Minibinder design against a polyketide cyclase / dehydrase and lipid transport protein

The site on this polyketide cyclase / dehydrase and lipid transport protein from Enhygromyxa salina posed a problem of covering a largely hydrocarbon surface without burying polar groups that had no partner. Leucine, valine, proline and aromatic side chains from a helix and nearby loops and strands made up most of it, alongside an arginine and a lysine. All structures were modeled, and the effects on binding are estimates that no experiment has tested.

Target sequence, possibly one domain of the protein: MAKVFSTRVDIAASAERVWKILADLEGYSAWNPFTPRIETTFVVGDPIVLHVSFDGAKPRRQVEILRSWAPGEQLCWGMTIGPAWLFRAERVQRVEVLGDQRCRYVSEDAFAGALSPVVELLYGGKVQRGFDALGAALKRRAESGAAQRTIAR

Starting 64-residue binder: SPSRRLERRLEEAIKGFSSEDREAIKQFLELVREDAKDDPDNPEEVLRKMVRLIEDYIKRQRRR

Backbone model:
Amino acid sequence: MAKVFSTRVDIAASAERVWKILADLEGYSAWNPFTPRIETTFVVGDPIVLHVSFDGAKPRRQVEILRSWAPGEQLCWGMTIGPAWLFRAERVQRVEVLGDQRCRYVSEDAFAGALSPVVELLYGGKVQRGFDALGAALKRRAESGAAQRTIAR
Amino acid sequence: SPSRRLERRLEEAIKGFSSEDREAIKQFLELVREDAKDDPDNPEEVLRKMVRLIEDYIKRQRRR
Repeated sequence: MAKVFSTRVDIAASAERVWKILADLEGYSAWNPFTPRIETTFVVGDPIVLHVSFDGAKPRRQVEILRSWAPGEQLCWGMTIGPAWLFRAERVQRVEVLGDQRCRYVSEDAFAGALSPVVELLYGGKVQRGFDALGAALKRRAESGAAQRTIAR
Repeated sequence: SPSRRLERRLEEAIKGFSSEDREAIKQFLELVREDAKDDPDNPEEVLRKMVRLIEDYIKRQRRR
């Protein structure tokens, strides 16, 4: 049975602007509190290296497999521990268009396999908090640079 | 120590896995131990749950 961790954040900016921020990996260290650094070849099936910070701790290197790199549509990567029946995780990020200057960022991570209850127990809260922190930071960055300067002050 | 006893159970439970899979599981265990230094949850309880889940799955595989 899969468990899904998710965050949904309404952003007062265009989906295009949010996608530009999400696709700009070089800029992550300036805003992204959960994964301040990501390294990828952008080739589906290649490793993707995530530097993950749980609750503000020093980032730790985590290697996953890139499943999709399609700004404007979705970003997706996943990992396994041991054989696929033992543990799998897959993270999907997408943006829903709500209007010209309104969108919704969605991040979901699905855990599956025999060890999923253990991984959920140990890391589920940290992942959820990390997703929420990332979503809030993305919102702040997208809204401060969207040429709507009435709120940034 | 109880932690060493559980580790021996884990090694026995995953004995039939590939060397790559055993290494991945051991690396995950090391991350769990490091994370437990900052977490009120007992790392021995996590290890115990891991071992039980793996043993149960293997038993179901044999009966099918």

The binder initially met the site mainly through its second and third helices. Its Phe17, Asp21, Ile25, Ile54 and Tyr57 lay along the target's Gly82 to Leu86 loop. Binder Phe28, Val32, Val46, Met50 and Leu53 covered target Ile81 and the stretch from Leu115 to Leu122, while binder Asp35 reached target Arg60 and Tyr123. Each trial mutated the best binder so far, called the reference, and was compared with it.

In trial 1, Leu53Phe left predicted binding about the same. Leu53, in the third helix, had rested on target Leu115, and the larger ring also reached Ala114 and Val118. There was evidently room for an aromatic group, but the wider contact brought no clear benefit, and the starting design remained the reference.

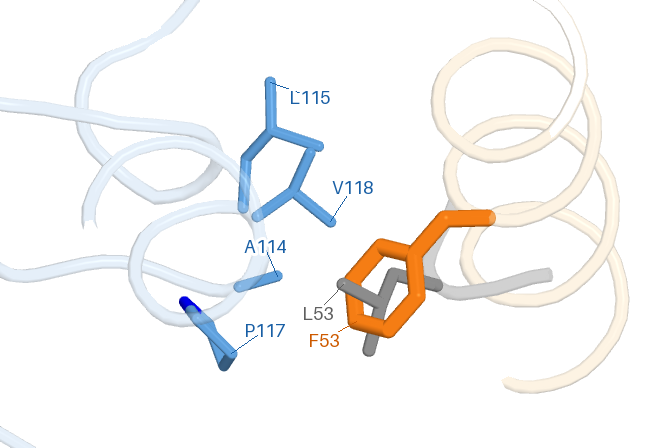
Leu53Phe is shown with target Ala114, Leu115, Pro117 and Val118, with the old side chain gray, the new one orange and target residues blue. Each close-up shows one of several predicted models, with close polar atoms joined by dashes; the description keeps to bonds found in a majority of the models.

Trial 2, Glu45Arg, gave a predicted gain and became the reference. Neither side chain at this third-helix position made a lasting contact with the target, although binder Lys49, one turn along, now packed against target Val118. The charge reversal may have acted indirectly, by altering the electrostatics or the placement of neighboring side chains, but the contacts did not establish a cause.

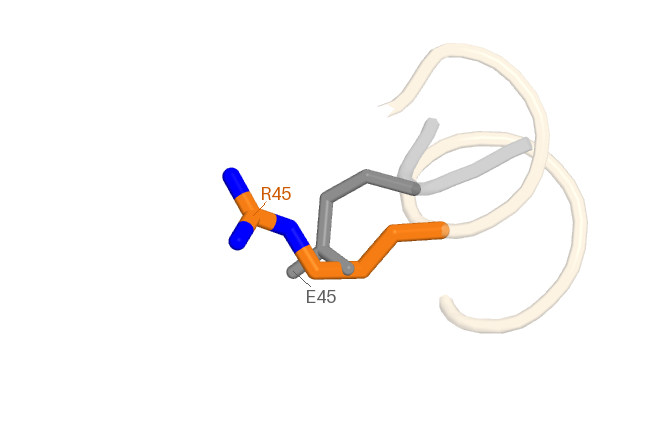
Glu45Arg is shown with no target residue near enough to draw.

Asp35Glu, in trial 3, was predicted to bind better and was carried forward. In the second helix, aspartate had formed a salt bridge with target Arg60 and both packed against and hydrogen-bonded to Tyr123. Glutamate kept these interactions and added a salt bridge to Lys126 and packing on Leu122. The extra methylene probably let the carboxylate reach both positive groups. Nearby, binder Leu31 gained contact with target Tyr123, while binder Val32 drew back from target Leu122.

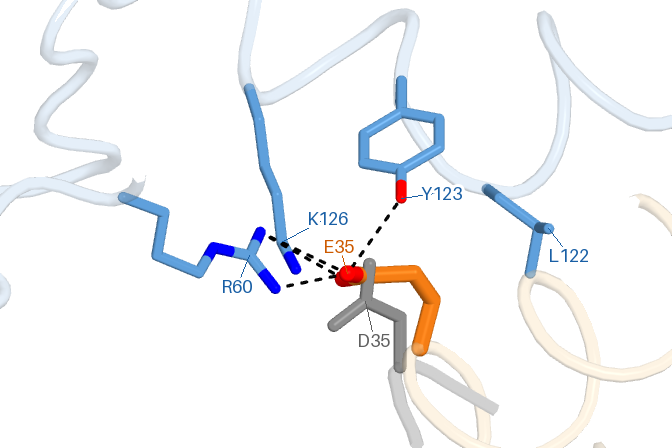
Asp35Glu is shown with target Arg60, Leu122, Tyr123 and Lys126.

With Ile25Thr, trial 4 produced a predicted loss. Isoleucine in the second helix had packed against Leu86 in the target's loop, which threonine only grazed. A shorter side chain bearing a hydroxyl was probably a poor partner for leucine, and Ile25 stayed.

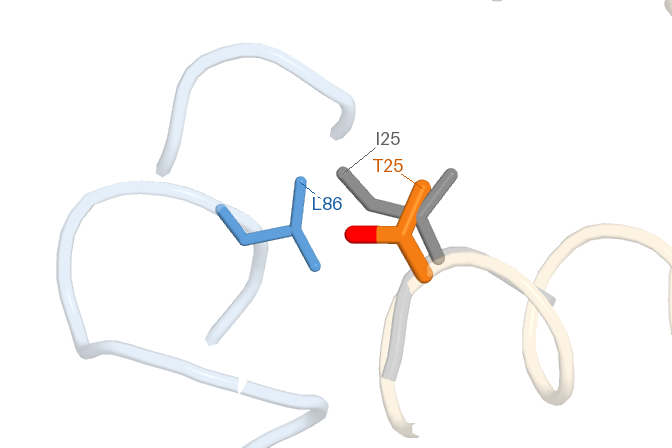
Ile25Thr is shown beside target Leu86.

Trial 5 combined Val46Asn/Tyr57Ser and was predicted to bind far worse. Both positions lay in the third helix. Val46 had packed on target Leu122, whereas asparagine only brushed Val118, Leu121 and Leu122. Serine still touched target Trp85, as tyrosine had. Binder Phe28 also lost target Phe87, and binder Glu35 lost its hydrogen bond to target Tyr123. An amide among aliphatic groups and the removal of an aromatic ring were both plausible costs, and the discarded pair did not separate them.

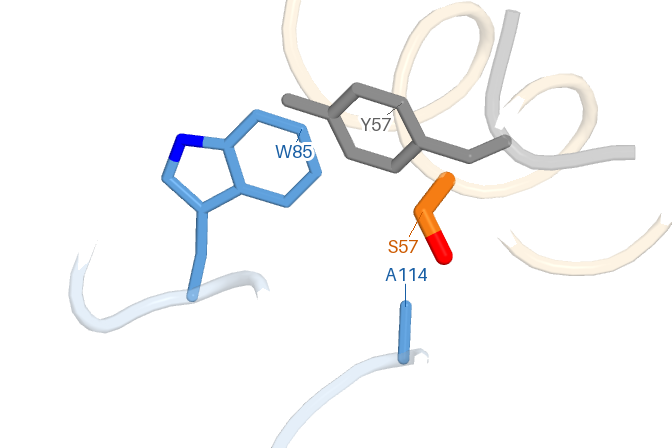
Tyr57Ser is shown with target Trp85 and Ala114.

Tyr57Glu, in trial 6, made no clear difference to predicted binding and was not kept. Glutamate maintained the contact with target Trp85 and also touched Ala114. Binder Phe17, Asp21 and Ile25 gained contacts around target Gly82 and Pro83, while the Phe28 contact with target Phe87 and the Glu35 hydrogen bond disappeared. In this background, the gains and losses may have offset each other.

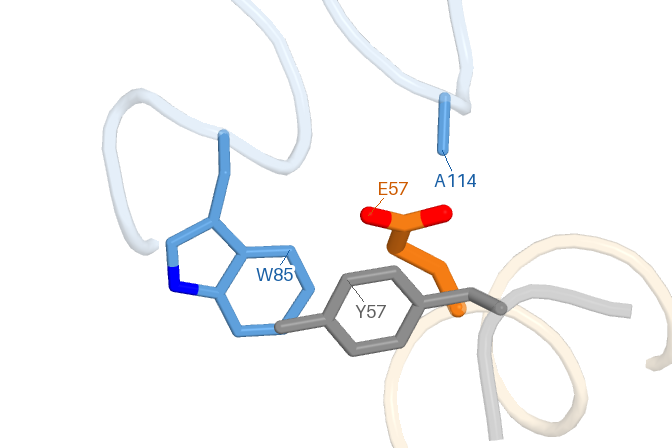
Tyr57Glu is shown with target Trp85 and Ala114.

In trial 7, Phe28Arg/Leu31Ile brought a large predicted loss and was dropped. Phe28 had projected from the second helix into a hydrophobic cluster of target Ile81, Phe87, Leu115, Val118 and Val119, and Leu31 had leaned on target Tyr123. The variant could not be placed reliably on the target, so its contacts were unknown. Burying a charge in that cluster seemed the likelier problem, though the change at position 31 could have contributed.

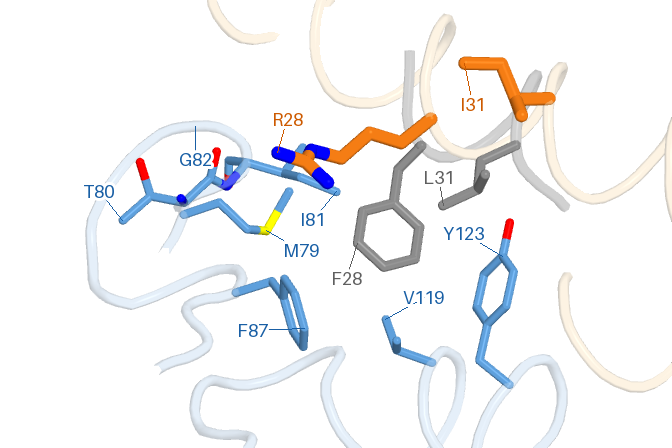
Phe28Arg/Leu31Ile is overlaid on the earlier design's pose, with target residues including Ile81, Phe87, Val119 and Tyr123.

Val32Thr was predicted to bind worse in trial 8, leaving the reference unchanged. Valine in the second helix had only lightly touched target Val118 and Leu122. Threonine packed on Leu122, but binder Leu31 lost target Tyr123. The two side chains are similar in shape, so the cost may have come from putting a hydroxyl against hydrocarbon, where closer contact need not be favorable.

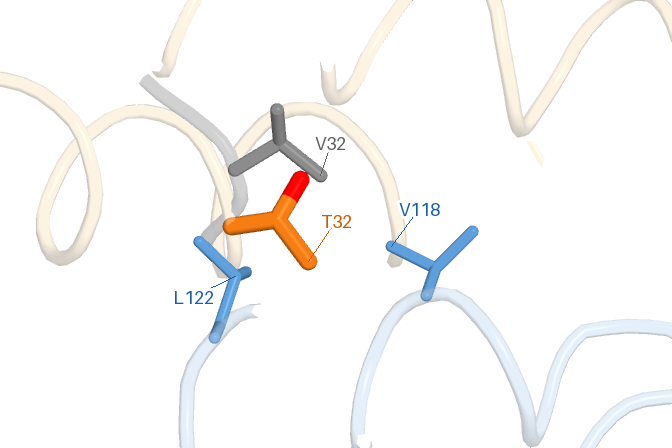
Val32Thr is shown with target Val118 and Leu122.

Trial 9, Leu31Arg, resulted in a predicted loss and was set aside. Leucine's packing on target Tyr123 gave way to glancing contacts with Gln62, Met79, Ile81 and Tyr123. The long, charged side chain gained no salt bridge, and apparently nothing repaid the loss of compact nonpolar packing.

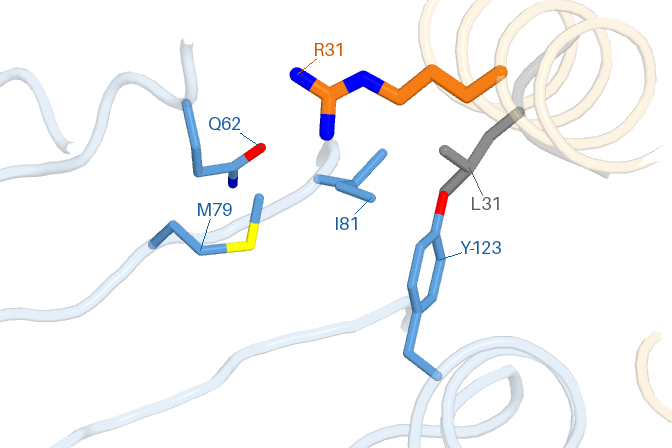
Leu31Arg is shown with target Gln62, Met79, Ile81 and Tyr123.

For Glu12Arg/Ile25Val, in trial 10, predicted binding was essentially unchanged, and neither mutation was adopted. Position 12, in the first helix, had no persistent target contact with either residue. Valine at position 25 preserved the packing on target Leu86. Since the similarly sized threonine had fared worse, nonpolar character appeared to matter more than length there, although valine was not tested alone.

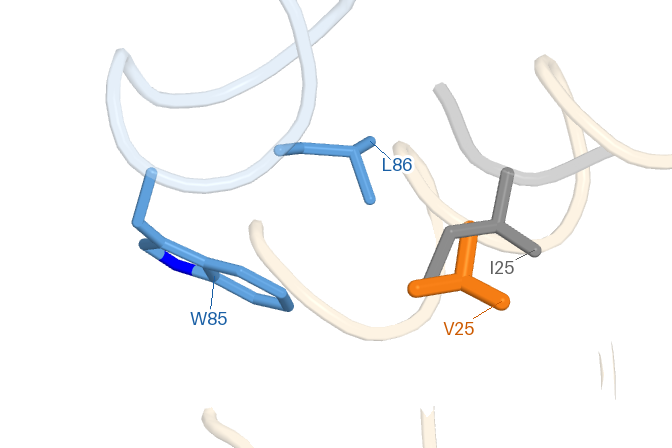
Ile25Val is shown with target Trp85 and Leu86.

Phe28Trp/Ile54Tyr, in trial 11, was predicted to bind far worse and was discarded. Phe28 had occupied the hydrophobic cluster, and Ile54, in the third helix, had packed on target Trp85 and Leu115. Modeling found no dependable binding arrangement for the variant. The larger aromatics may have overcrowded the interface or disturbed packing between the binder's helices, but neither could be blamed individually.

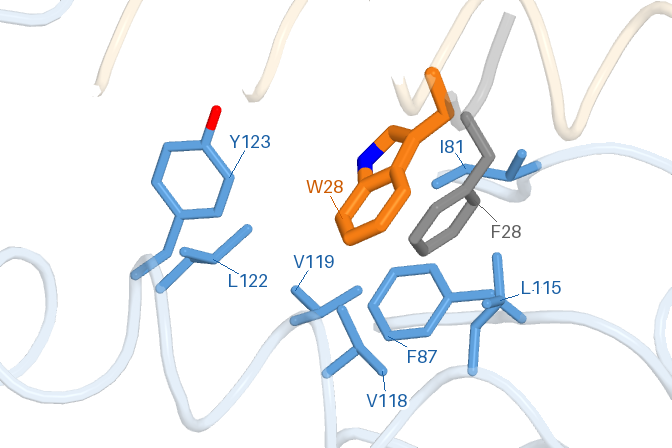
Phe28Trp is shown with target Ile81, Phe87, Leu115, Val118, Val119, Leu122 and Tyr123.

Trial 12 introduced Asn42Met/Lys49Leu, a predicted gain that became the new reference. Asn42, early in the third helix, had made no steady target contact, whereas methionine packed on target Leu121 and Leu122. Lys49 had touched target Pro117, and leucine covered both Pro117 and Val118. Together they plausibly extended the nonpolar surface against the target's helix, though their separate shares were unknown. Elsewhere, binder Asp21 gave up target Pro83 and hydrogen-bonded to Trp85, binder Ile25 moved from target Leu86 to Trp85, and binder Leu31 lost target Tyr123.

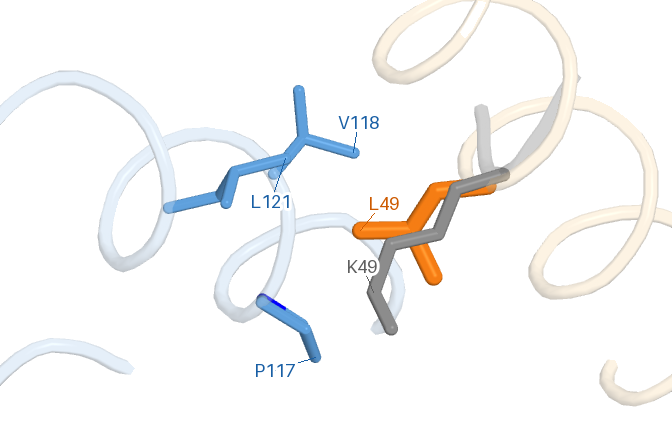
Lys49Leu is shown with target Pro117, Val118 and Leu121.

In trial 13, Met50Gln was predicted to bind worse and was not retained. Both residues packed from the third helix onto target Leu115, but the hydrogen bond from binder Asp21 to target Trp85 was lost. Glutamine has roughly methionine's reach, so the likely penalty was a polar amide in nonpolar surroundings.

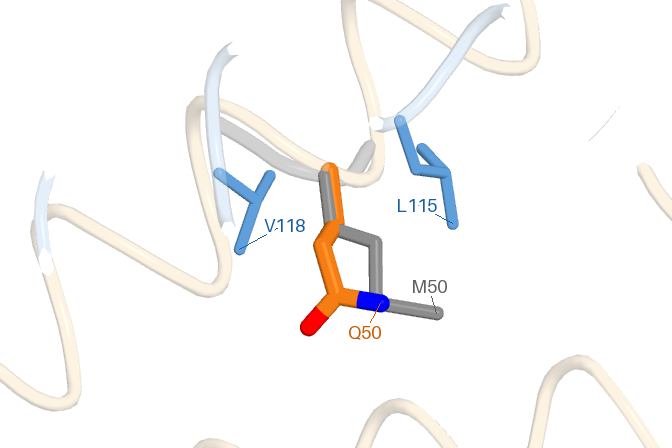
Met50Gln is shown with target Leu115 and Val118.

Tyr57Glu returned in trial 14 and gave a large predicted loss, so tyrosine stayed. Tyrosine now packed on target Trp85 and Ala114, while glutamate kept only Trp85, and the binder shifted on the target. Binder Asp21 and Ile25 left target Trp85 for Gly82, and binder Phe28 lost target Phe87. The same mutation had been neutral before Asn42Met/Lys49Leu, which suggested that the newer arrangement around Trp85 depended on the tyrosine. A substitution tolerated in one background could not be assumed harmless in another.

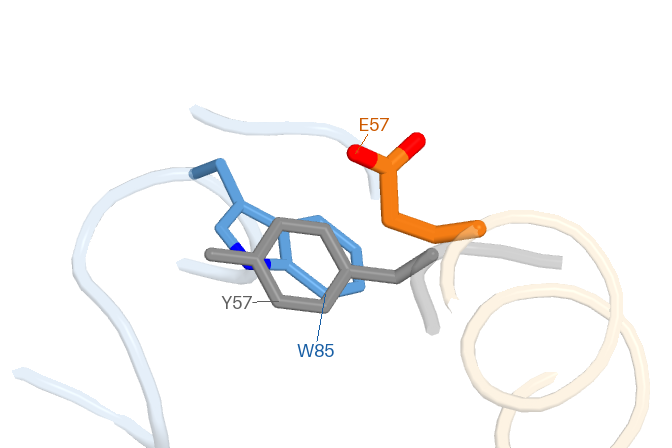
Tyr57Glu is shown beside target Trp85, with the old binder overlaid on the new pose.

Trial 15, Ala24Val/Leu53Glu, led to a predicted loss, and both mutations were dropped. Ala24 in the second helix had only skimmed the target's loop, whereas valine packed on target Ile81 and Gly82. Leu53 had covered target Leu115 and Pro117, but glutamate retained only Pro117. Binder Asp21 and Ile25 again lost target Trp85. Either added bulk against the loop or a carboxylate beside the hydrophobic patch could have been responsible.

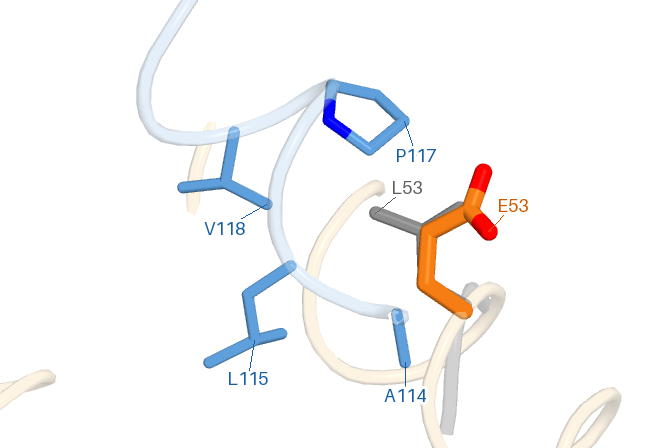
Leu53Glu is shown with target Ala114, Leu115, Pro117 and Val118.

Val46Phe, in trial 16, was predicted to bind worse and was not kept. Valine had packed on target Val118 and Leu122, and the ring added Leu121, but binder Val32 lost target Val118. The larger group may have crowded its neighbors despite touching more of the target. Together with the earlier asparagine variant, this pointed toward a small nonpolar residue.

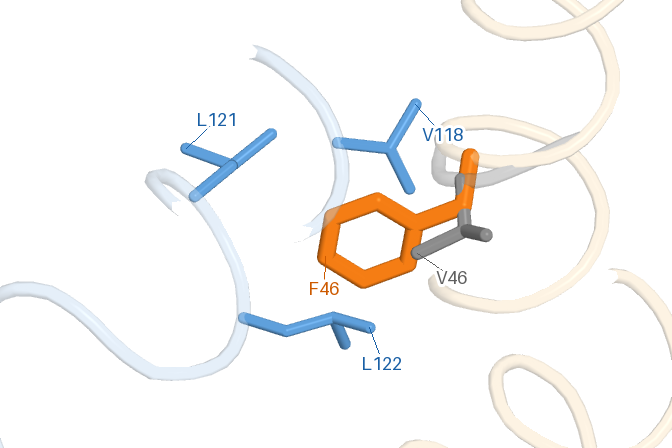
Val46Phe is shown with target Val118, Leu121 and Leu122.

In trial 17, Arg52Lys had no appreciable effect on predicted binding, and the reference stood. The exchange preserved a positive charge at a third-helix position where neither side chain steadily engaged the target.

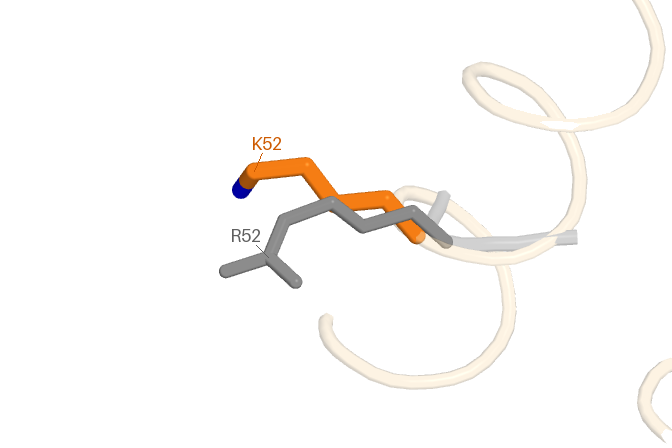
Arg52Lys is shown with no target residue near enough to draw.

The best design overall came from trial 12 and carried Asp35Glu/Asn42Met/Glu45Arg/Lys49Leu. It was predicted to bind far better than the starting design, and its interface was modeled with confidence.

Final binder: SPSRRLERRLEEAIKGFSSEDREAIKQFLELVREEAKDDPDMPERVLRLMVRLIEDYIKRQRRR

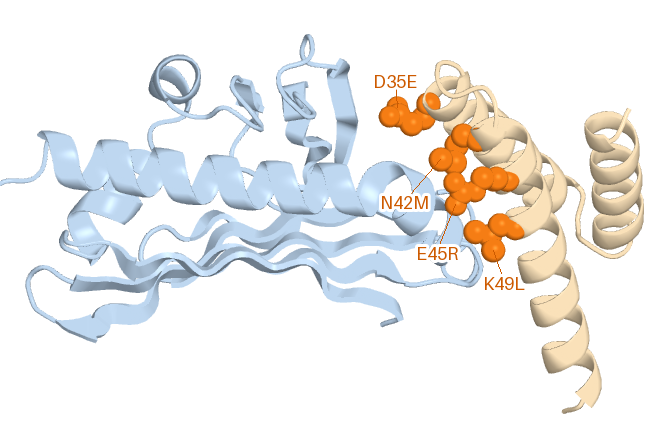
The final complex is shown with the target pale blue, the binder pale orange and the side chains that differ from the start as orange spheres.

The predictions favored a closely fitted nonpolar face with polar interactions at its ends. At its center, binder Phe28 lay among target Ile81, Phe87, Leu115, Val118 and Val119. Small nonpolar residues suited binder positions 32 and 46, against target Val118 and Leu122, while Met50, Leu53 and Ile54 covered target Leu115. Binder Met42 and Leu49, favored as a pair, extended this face along the target's helix. At one end, glutamate at binder position 35 reached target Arg60, Lys126 and Tyr123. At the other, target Trp85 was met by binder Phe17, Asp21, an aliphatic residue at 25 and Tyr57, whose ring mattered in the final background. Arginine was preferred to glutamate at binder position 45 for reasons the contacts left unclear.

The predictions disfavored polar replacements at binder positions 25, 31, 32 and 50, glutamate at 57 in the final arrangement, and an aromatic ring at 46. Both double mutants that replaced Phe28 fared very poorly, arguing for leaving it in place. Added contacts alone were an unreliable guide, and were most promising when the side chain's size and polarity matched the part of the target it touched.